The target is a small DUF4926 domain-containing protein from Bacillota.

Target sequence: MSFIELDTVVILKDYPNEGLKKGDIGVVVSVHTVPNEAYEIEFVDDEGKTKSIIVLEPHEIEKYVG

Starting binder, an 83-residue helical miniprotein: MSSLLRSSRFRRLLRRVIAAVPIIIKKGGAPDDEKNAAVIEKIIDEMSPEEIDAMIEYFREELSPEHFEKLLRVVNRVKARRQ

Backbone model:
Amino acid sequence: MSFIELDTVVILKDYPNEGLKKGDIGVVVSVHTVPNEAYEIEFVDDEGKTKSIIVLEPHEIEKYVG
Amino acid sequence: MSSLLRSSRFRRLLRRVIAAVPIIIKKGGAPDDEKNAAVIEKIIDEMSPEEIDAMIEYFREELSPEHFEKLLRVVNRVKARRQ
Repeated sequence: MSFIELDTVVILKDYPNEGLKKGDIGVVVSVHTVPNEAYEIEFVDDEGKTKSIIVLEPHEIEKYVG
Repeated sequence: MSSLLRSSRFRRLLRRVIAAVPIIIKKGGAPDDEKNAAVIEKIIDEMSPEEIDAMIEYFREELSPEHFEKLLRVVNRVKARRQ
């Protein structure tokens, strides 16, 4: 299960330090493969401004199907 | 269309629209649809005409016809005020 830049994803748990909750939708900013598979994910607030950018592993996210 | 997807500027702007669209759709629209449209309009206001066209083509395949039509109404409003 791989993701590419611009995929929309859903987080599978809370990240309280980031103000993010399970089910929040983000977008893949970049893909990393070293040292392991990881994805930079950007989240925006209700005004369209960047809320946070966090790095997550594939098991922490799922592709959003709208 | 795929060549613009390699532009870092376009990707940054597109990411913000991509992230904003599902939030608006997921919430079923805010009580004030004008407020939701304004969020997307602010992002689109930063885009060149070529970037707007590339975004439209991206979302044509990514959104339902209903949601795509709503996006086009927002885009057309931005284009109209640039005239």

The target site spans strand residues, including Leu6, Ile25, Val27, Glu42 and Val44, and loop residues such as Gly48 and Tyr64. All structures and binding effects here are model predictions, so experiments might disagree.

Each variant mutates the parent sequence, the best binder so far. The starting binder has no reliably modelled position on the target.

## Variant 1

Q: How does p.Arg11Glu with p.Ala20Arg and p.Ile23Val compare with the parent sequence in predicted affinity?

A: It falls short. These mutations reverse a charge, add another and trim a hydrophobic side chain in helix 1. Neither binder docks convincingly, so the comparison is tentative.

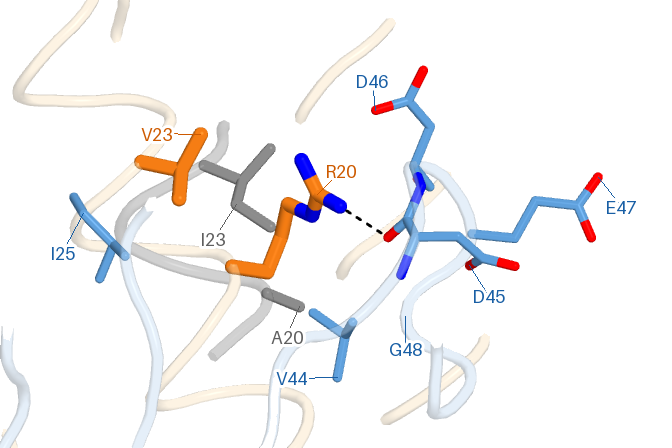
The p.Ala20Arg and p.Ile23Val sites with target Ile25, Val44 and Asp46; old side chains are gray, new ones orange and target residues blue. Dashes in these pictures mark polar contacts in a single prediction; a bond that most other predictions lack is treated as absent in the text.

## Variant 2

Q: Up, down or flat: predicted binding after p.Leu14Ala?

A: Down. Alanine removes most of a hydrophobic side chain from helix 1, but both placements are too uncertain for contacts to explain the drop.

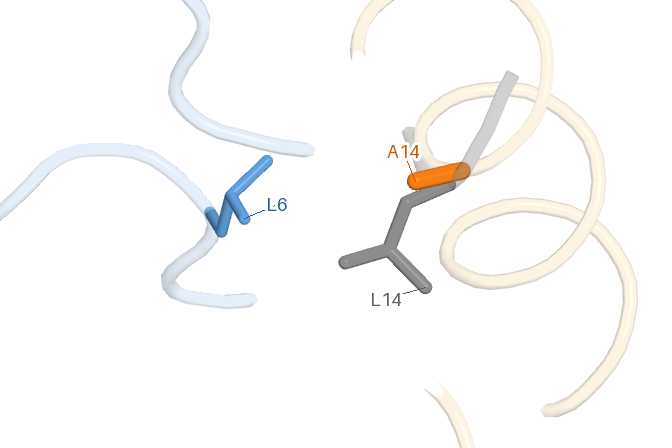
The p.Leu14Ala site with target Leu6.

## Variant 3

Q: Is modelled binding worse or better with p.Ile23Val, p.Val39His and p.Ile43Ser?

A: Worse. Helix 1 loses a little bulk and helix 2 becomes more polar. Docking remains unresolved, leaving the cause open.

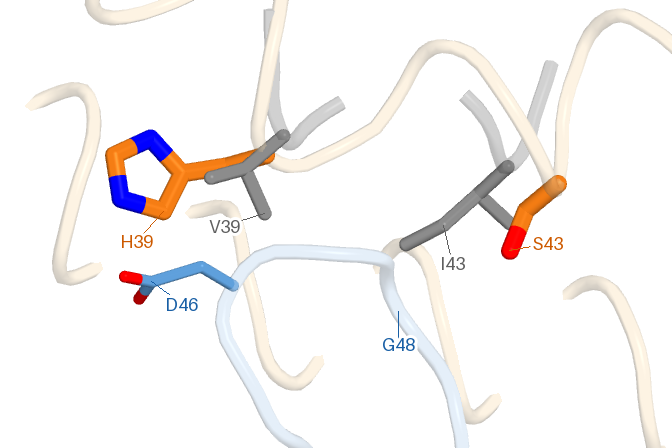
The p.Val39His and p.Ile43Ser sites with target Asp46 and Gly48, the old binder overlaid on the new pose.

## Variant 4

Q: Where do p.Arg11Met, p.Arg15Asn and p.Lys27Phe leave predicted affinity?

A: Below that of the parent sequence. Helix 1 sheds three positive charges, which might matter against an acidic target, but there are no trustworthy contacts to check.

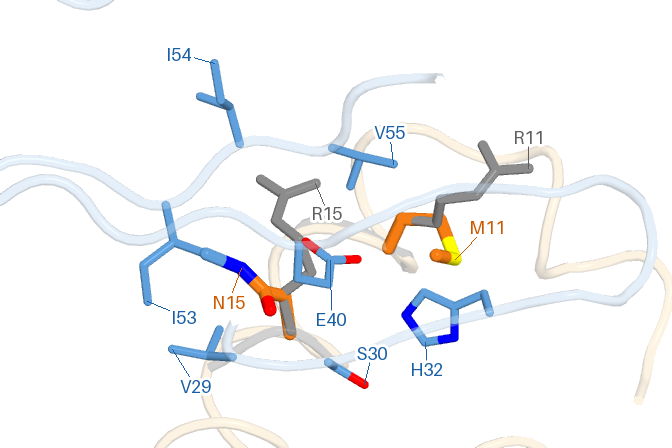
The p.Arg15Asn and p.Arg11Met sites with target Val29, Glu40 and Ile53, the old binder overlaid on the new pose.

## Variant 5

Q: Does predicted binding rise, fall or hold after p.Leu5Met, p.Ala19Ile and p.Pro49Asp?

A: It rises sharply, and a well-defined complex appears. In helix 1, Ile19 nestles against target Ile25, Gly26, Val27, Glu42, Phe43 and Val44. Met5, in a loop, only grazes target Leu6, while Asp49 in helix 3 makes no lasting target contact.

Isoleucine plausibly covers a hydrophobic patch that alanine is too short to fill, although the mutations arrive together and none can take sole credit. All three carry forward.

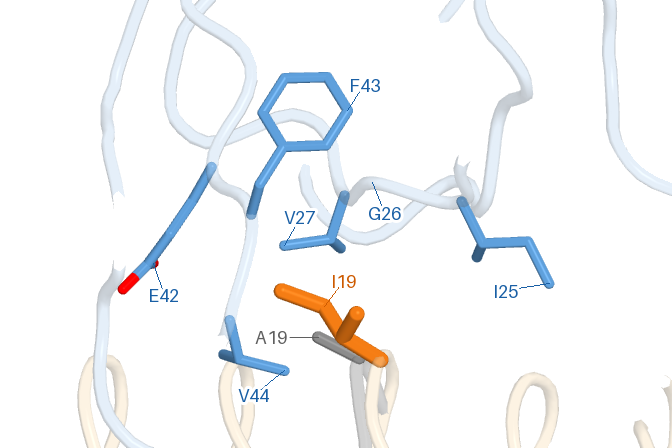
The p.Ala19Ile site with target Ile25, Gly26, Val27, Glu42, Phe43 and Val44.

## Variant 6

Q: Does p.Ile19Leu weaken or strengthen predicted binding?

A: It weakens it greatly. Leucine meets the same target residues as isoleucine, but binder Arg16 stops resting on target Val44. These isomers branch at different carbons, suggesting that the patch is sensitive to shape as well as hydrophobicity.

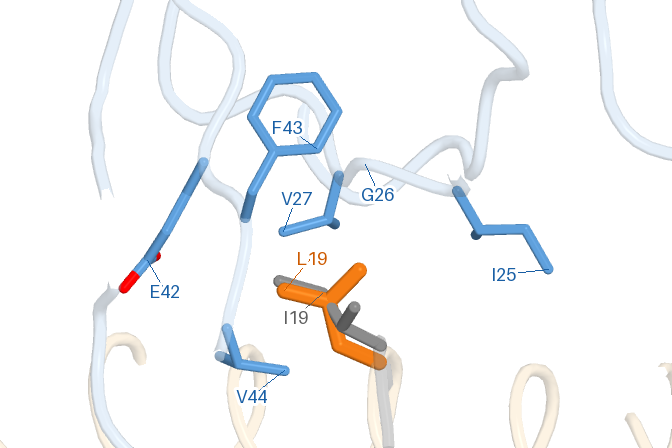
The p.Ile19Leu site with target Ile25, Val27 and Val44.

## Variant 7

Q: How does p.Tyr58Phe measure up to the parent sequence in predicted affinity?

A: It falls far short. Tyr58, in helix 3, hydrogen-bonds to the backbone of target Leu6, whereas phenylalanine merely brushes that residue. Only the hydroxyl is removed, so the lost bond is the likely cause.

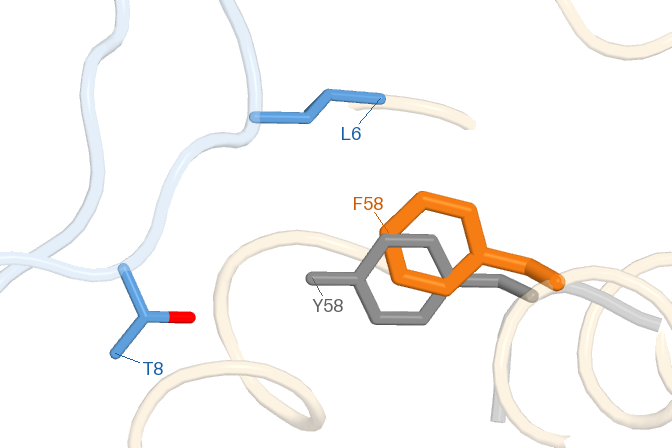
The p.Tyr58Phe site with target Leu6 and Thr8.

## Variant 8

Q: Up, down or flat: modelled binding after p.Arg15Glu, p.Arg16Met and p.Ile43Val?

A: Far down, with no dependable docking. In the parent sequence, Arg15 lies across target Leu6, Val27 and Val29 and forms a salt bridge with target Glu42. Arg16 rests on target Val44 and hydrogen-bonds to the backbone of target Gly48, which binder Ile43 skims.

Glutamate could repel target Glu42, and methionine cannot donate that hydrogen bond, but the effects cannot be separated.

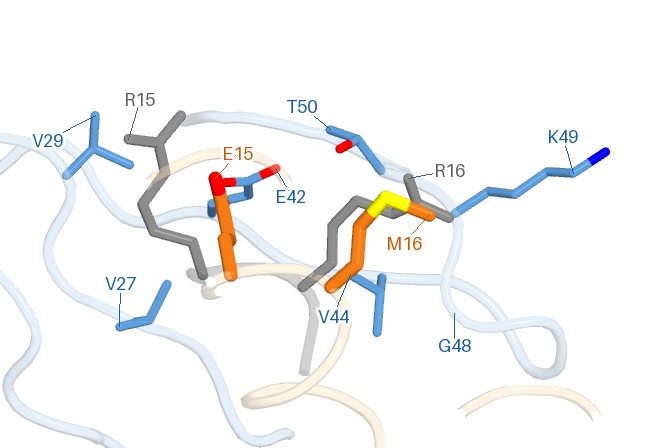
The p.Arg15Glu and p.Arg16Met sites with target Glu42, Val44 and Gly48, the variant overlaid on the earlier pose.

## Variant 9

Q: Is predicted binding worse or better with p.Met5Leu, p.Lys26Gln and p.Tyr58Leu?

A: Much worse, and the placement becomes uncertain. In the parent sequence, Lys26 of helix 1 leans on target Ile25 and hydrogen-bonds to the backbone of target Gly23, while Met5 is marginal. Glutamine is shorter than lysine and neutral, though losing the Tyr58 hydroxyl could be enough by itself.

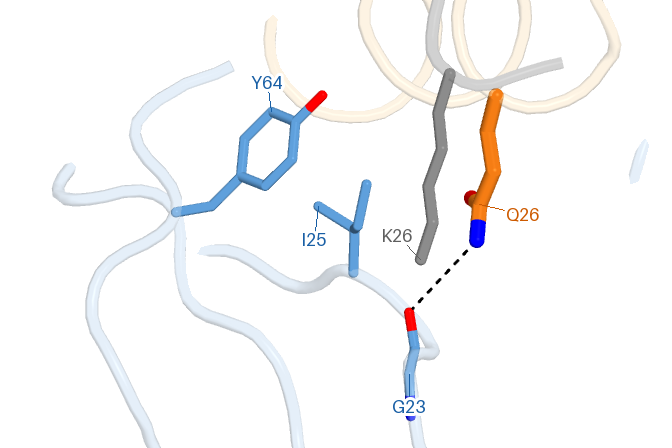
The p.Lys26Gln site with target Gly23, Ile25 and Tyr64.

## Variant 10

Q: How does predicted affinity with p.Leu14Ile compare with that of the parent sequence?

A: It is lower. Both side chains just reach target Leu6, so contacts offer no explanation. Branching near the backbone may suit helix 1 less well here.

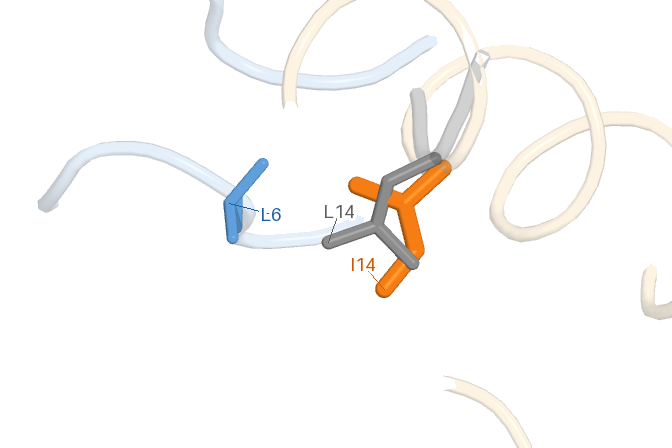
The p.Leu14Ile site with target Leu6.

## Variant 11

Q: Which way does predicted binding move after p.Arg16Gln, p.Ile18Val and p.Ile23Leu?

A: Steeply down, and the docking is no longer credible. In the parent sequence, Ile18 sits against target Leu6 and Val27, Ile23 against target Ile25, and Arg16 reaches target Val44 and Gly48. Shortening or reshaping these side chains together may loosen the fit of helix 1.

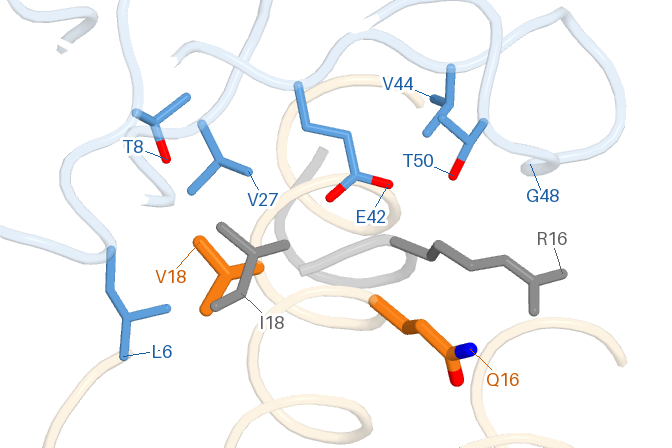
The p.Arg16Gln and p.Ile18Val sites with target Leu6, Val27, Val44 and Gly48.

## Variant 12

Q: Is modelled binding weaker or stronger with p.Ile19Lys?

A: Far weaker, with no settled binding position. Lysine replaces the close fit of isoleucine with a flexible, charged chain, which is probably costly to bury against target Val27 and Val44, even with target Glu42 nearby.

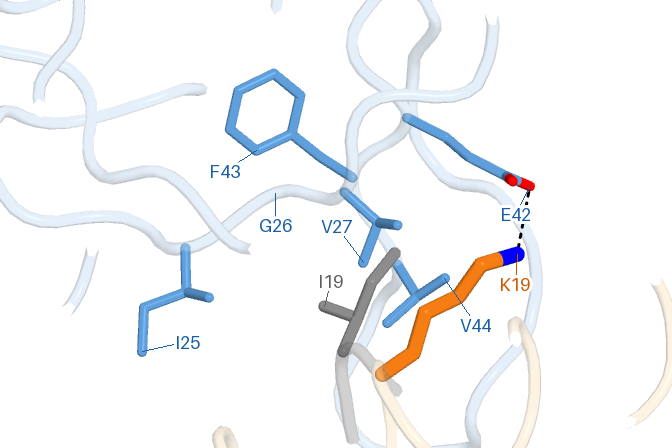
The p.Ile19Lys site with target Val27, Glu42 and Val44.

## Variant 13

Q: How does p.Lys26Ser fare against the parent sequence in predicted affinity?

A: It trails badly, and the complex is poorly defined. Serine is presumably too short to cover target Ile25 or reach the backbone of target Gly23 as lysine does. This time position 26 alone accounts for the loss.

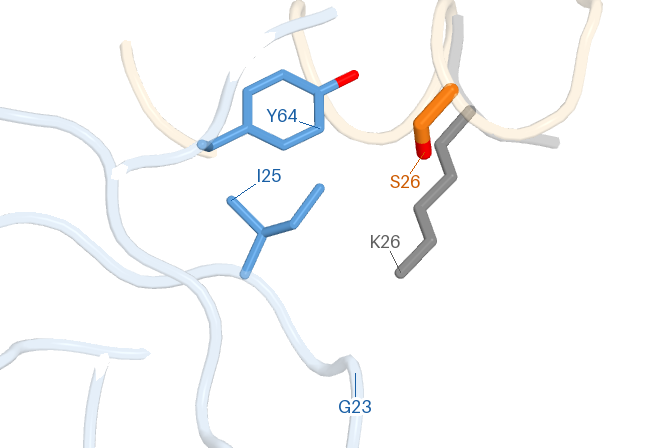
The p.Lys26Ser site with target Gly23, Ile25 and Tyr64.

## Variant 14

Q: Up, down or flat: predicted binding after p.Leu14Val?

A: Far down, with docking in doubt. The light touch of Leu14 on target Leu6 hardly explains this. Valine branches early like isoleucine and is shorter, so it may support the binder's own packing poorly.

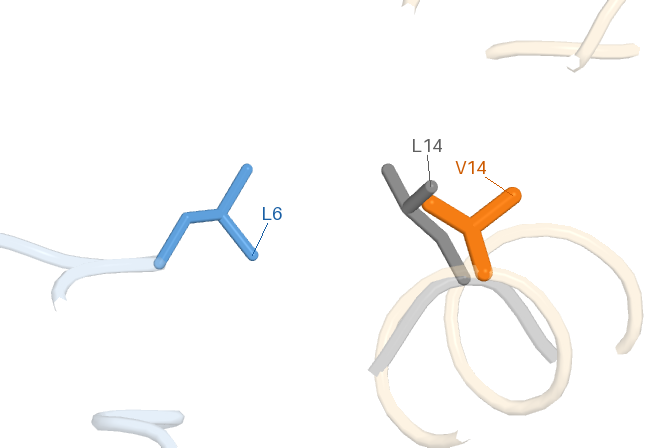
The p.Leu14Val site with target Leu6.

## Variant 15

Q: Is predicted binding worse or better with p.Leu14Phe?

A: Much worse, again without a reliable placement. The ring may crowd the space leucine occupies beside target Leu6. Smaller, larger and differently branched replacements all lose ground, suggesting a close fit around leucine.

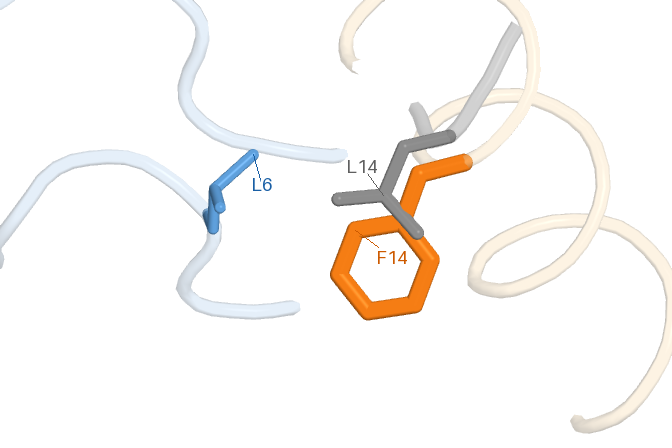
The p.Leu14Phe site with target Leu6.

## Variant 16

Q: Where does p.Tyr58Ala stand in predicted affinity?

A: Far behind the parent sequence, with no convincing docking. Alanine lacks the ring and the hydroxyl. Like phenylalanine and leucine, it cannot reproduce tyrosine's hydrogen bond to the target Leu6 backbone, a likely shared weakness.

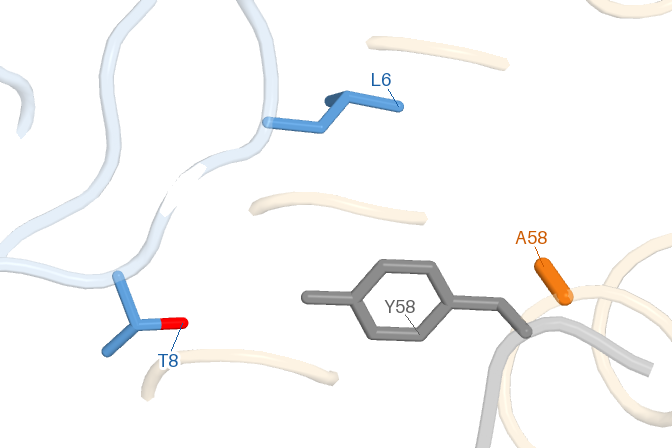
The p.Tyr58Ala site with target Leu6 and Thr8, the variant overlaid on the earlier pose.

## Variant 17

Q: Does modelled binding rise, fall or hold after p.Pro22Val?

A: It rises. Valine keeps proline's contacts with target Ile25 and Tyr64. Binder Lys26 gains contact with target Tyr64 but loses its bond to target Gly23, and binder Lys42 forms a salt bridge with target Glu47. Binder Ile19 eases away from target Ile25 and Gly26.

Proline lacks the backbone NH used in helical hydrogen bonding, so replacing it may let helix 1 settle more favorably. Val22 joins the parent sequence.

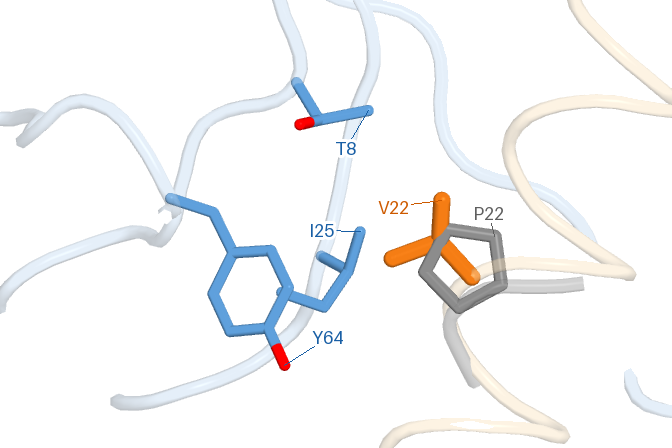
The p.Pro22Val site with target Thr8, Ile25 and Tyr64.

## Variant 18

Q: Does p.Val22Met weaken or strengthen predicted binding?

A: It strengthens it. Methionine retains target Ile25 and Tyr64 and also reaches target Thr8. Elsewhere, binder Leu14 settles onto target Leu6, binder Ile19 regains target Gly26, and the binder's own Ile25 meets target Gly66. The longer, flexible side chain probably fills this surface more completely, and Met22 carries forward.

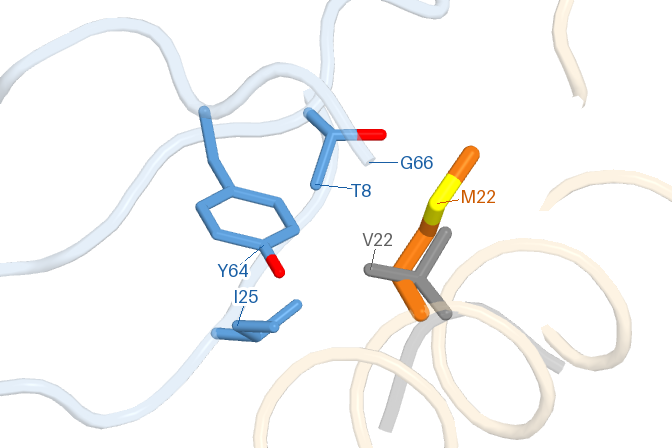
The p.Val22Met site with target Thr8, Ile25, Tyr64 and Gly66.

## Variant 19

Q: How does p.Lys42Gly compare with the parent sequence in predicted affinity?

A: It matches it closely. Lys42, in helix 2, by now only skims target Glu47, and glycine makes no lasting target contact. That peripheral charge pairing appears dispensable. The parent sequence stays unchanged.

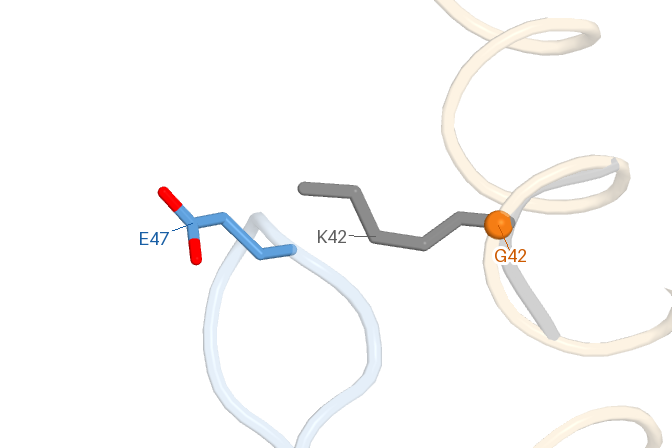
The p.Lys42Gly site with target Glu47.

## What the target wants

The best design is variant 18, which differs from the start by p.Leu5Met, p.Ala19Ile, p.Pro22Met and p.Pro49Asp. It has a confidently modelled interface and far better predicted binding.

Final sequence: MSSLMRSSRFRRLLRRVIIAVMIIIKKGGAPDDEKNAAVIEKIIDEMSDEEIDAMIEYFREELSPEHFEKLLRVVNRVKARRQ

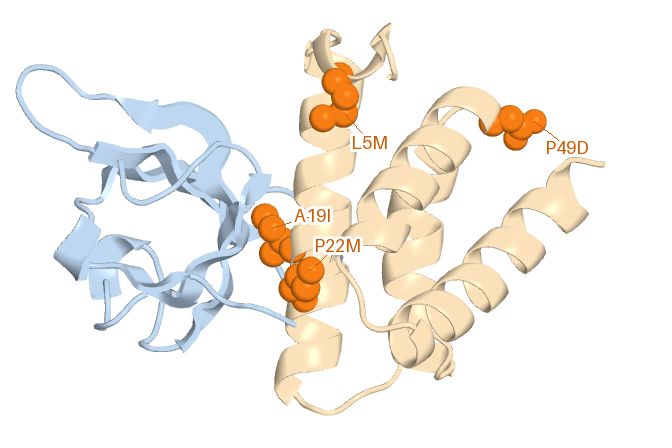
The final complex, with the target pale blue, the binder pale orange and side chains that differ from the start as orange spheres.

The predictions favor a hydrophobic face on helix 1 laid across the target's strands. They prefer isoleucine at binder position 19, over target Val27 and Val44, and leucine at 14, beside target Leu6. At 22, long, flexible methionine suits target Thr8, Ile25 and Tyr64. Binder Ile18 and Ile23 extend this face, though neither is tested alone.

Around it, the predictions favor side chains that combine reach with a polar tip. Binder Tyr58 bonds to the target Leu6 backbone, and Lys26 lies along target Val10, Ile25 and Tyr64. Binder Arg11 and Arg15 pair with target Glu5 and Glu42 respectively, and Arg16 bonds to the target Gly48 backbone, although the arginines are only ever mutated in combinations.

The predictions argue against charge or altered branching at binder position 19, resizing or reshaping Leu14, proline at 22, a short side chain at 26 and removing the Tyr58 hydroxyl.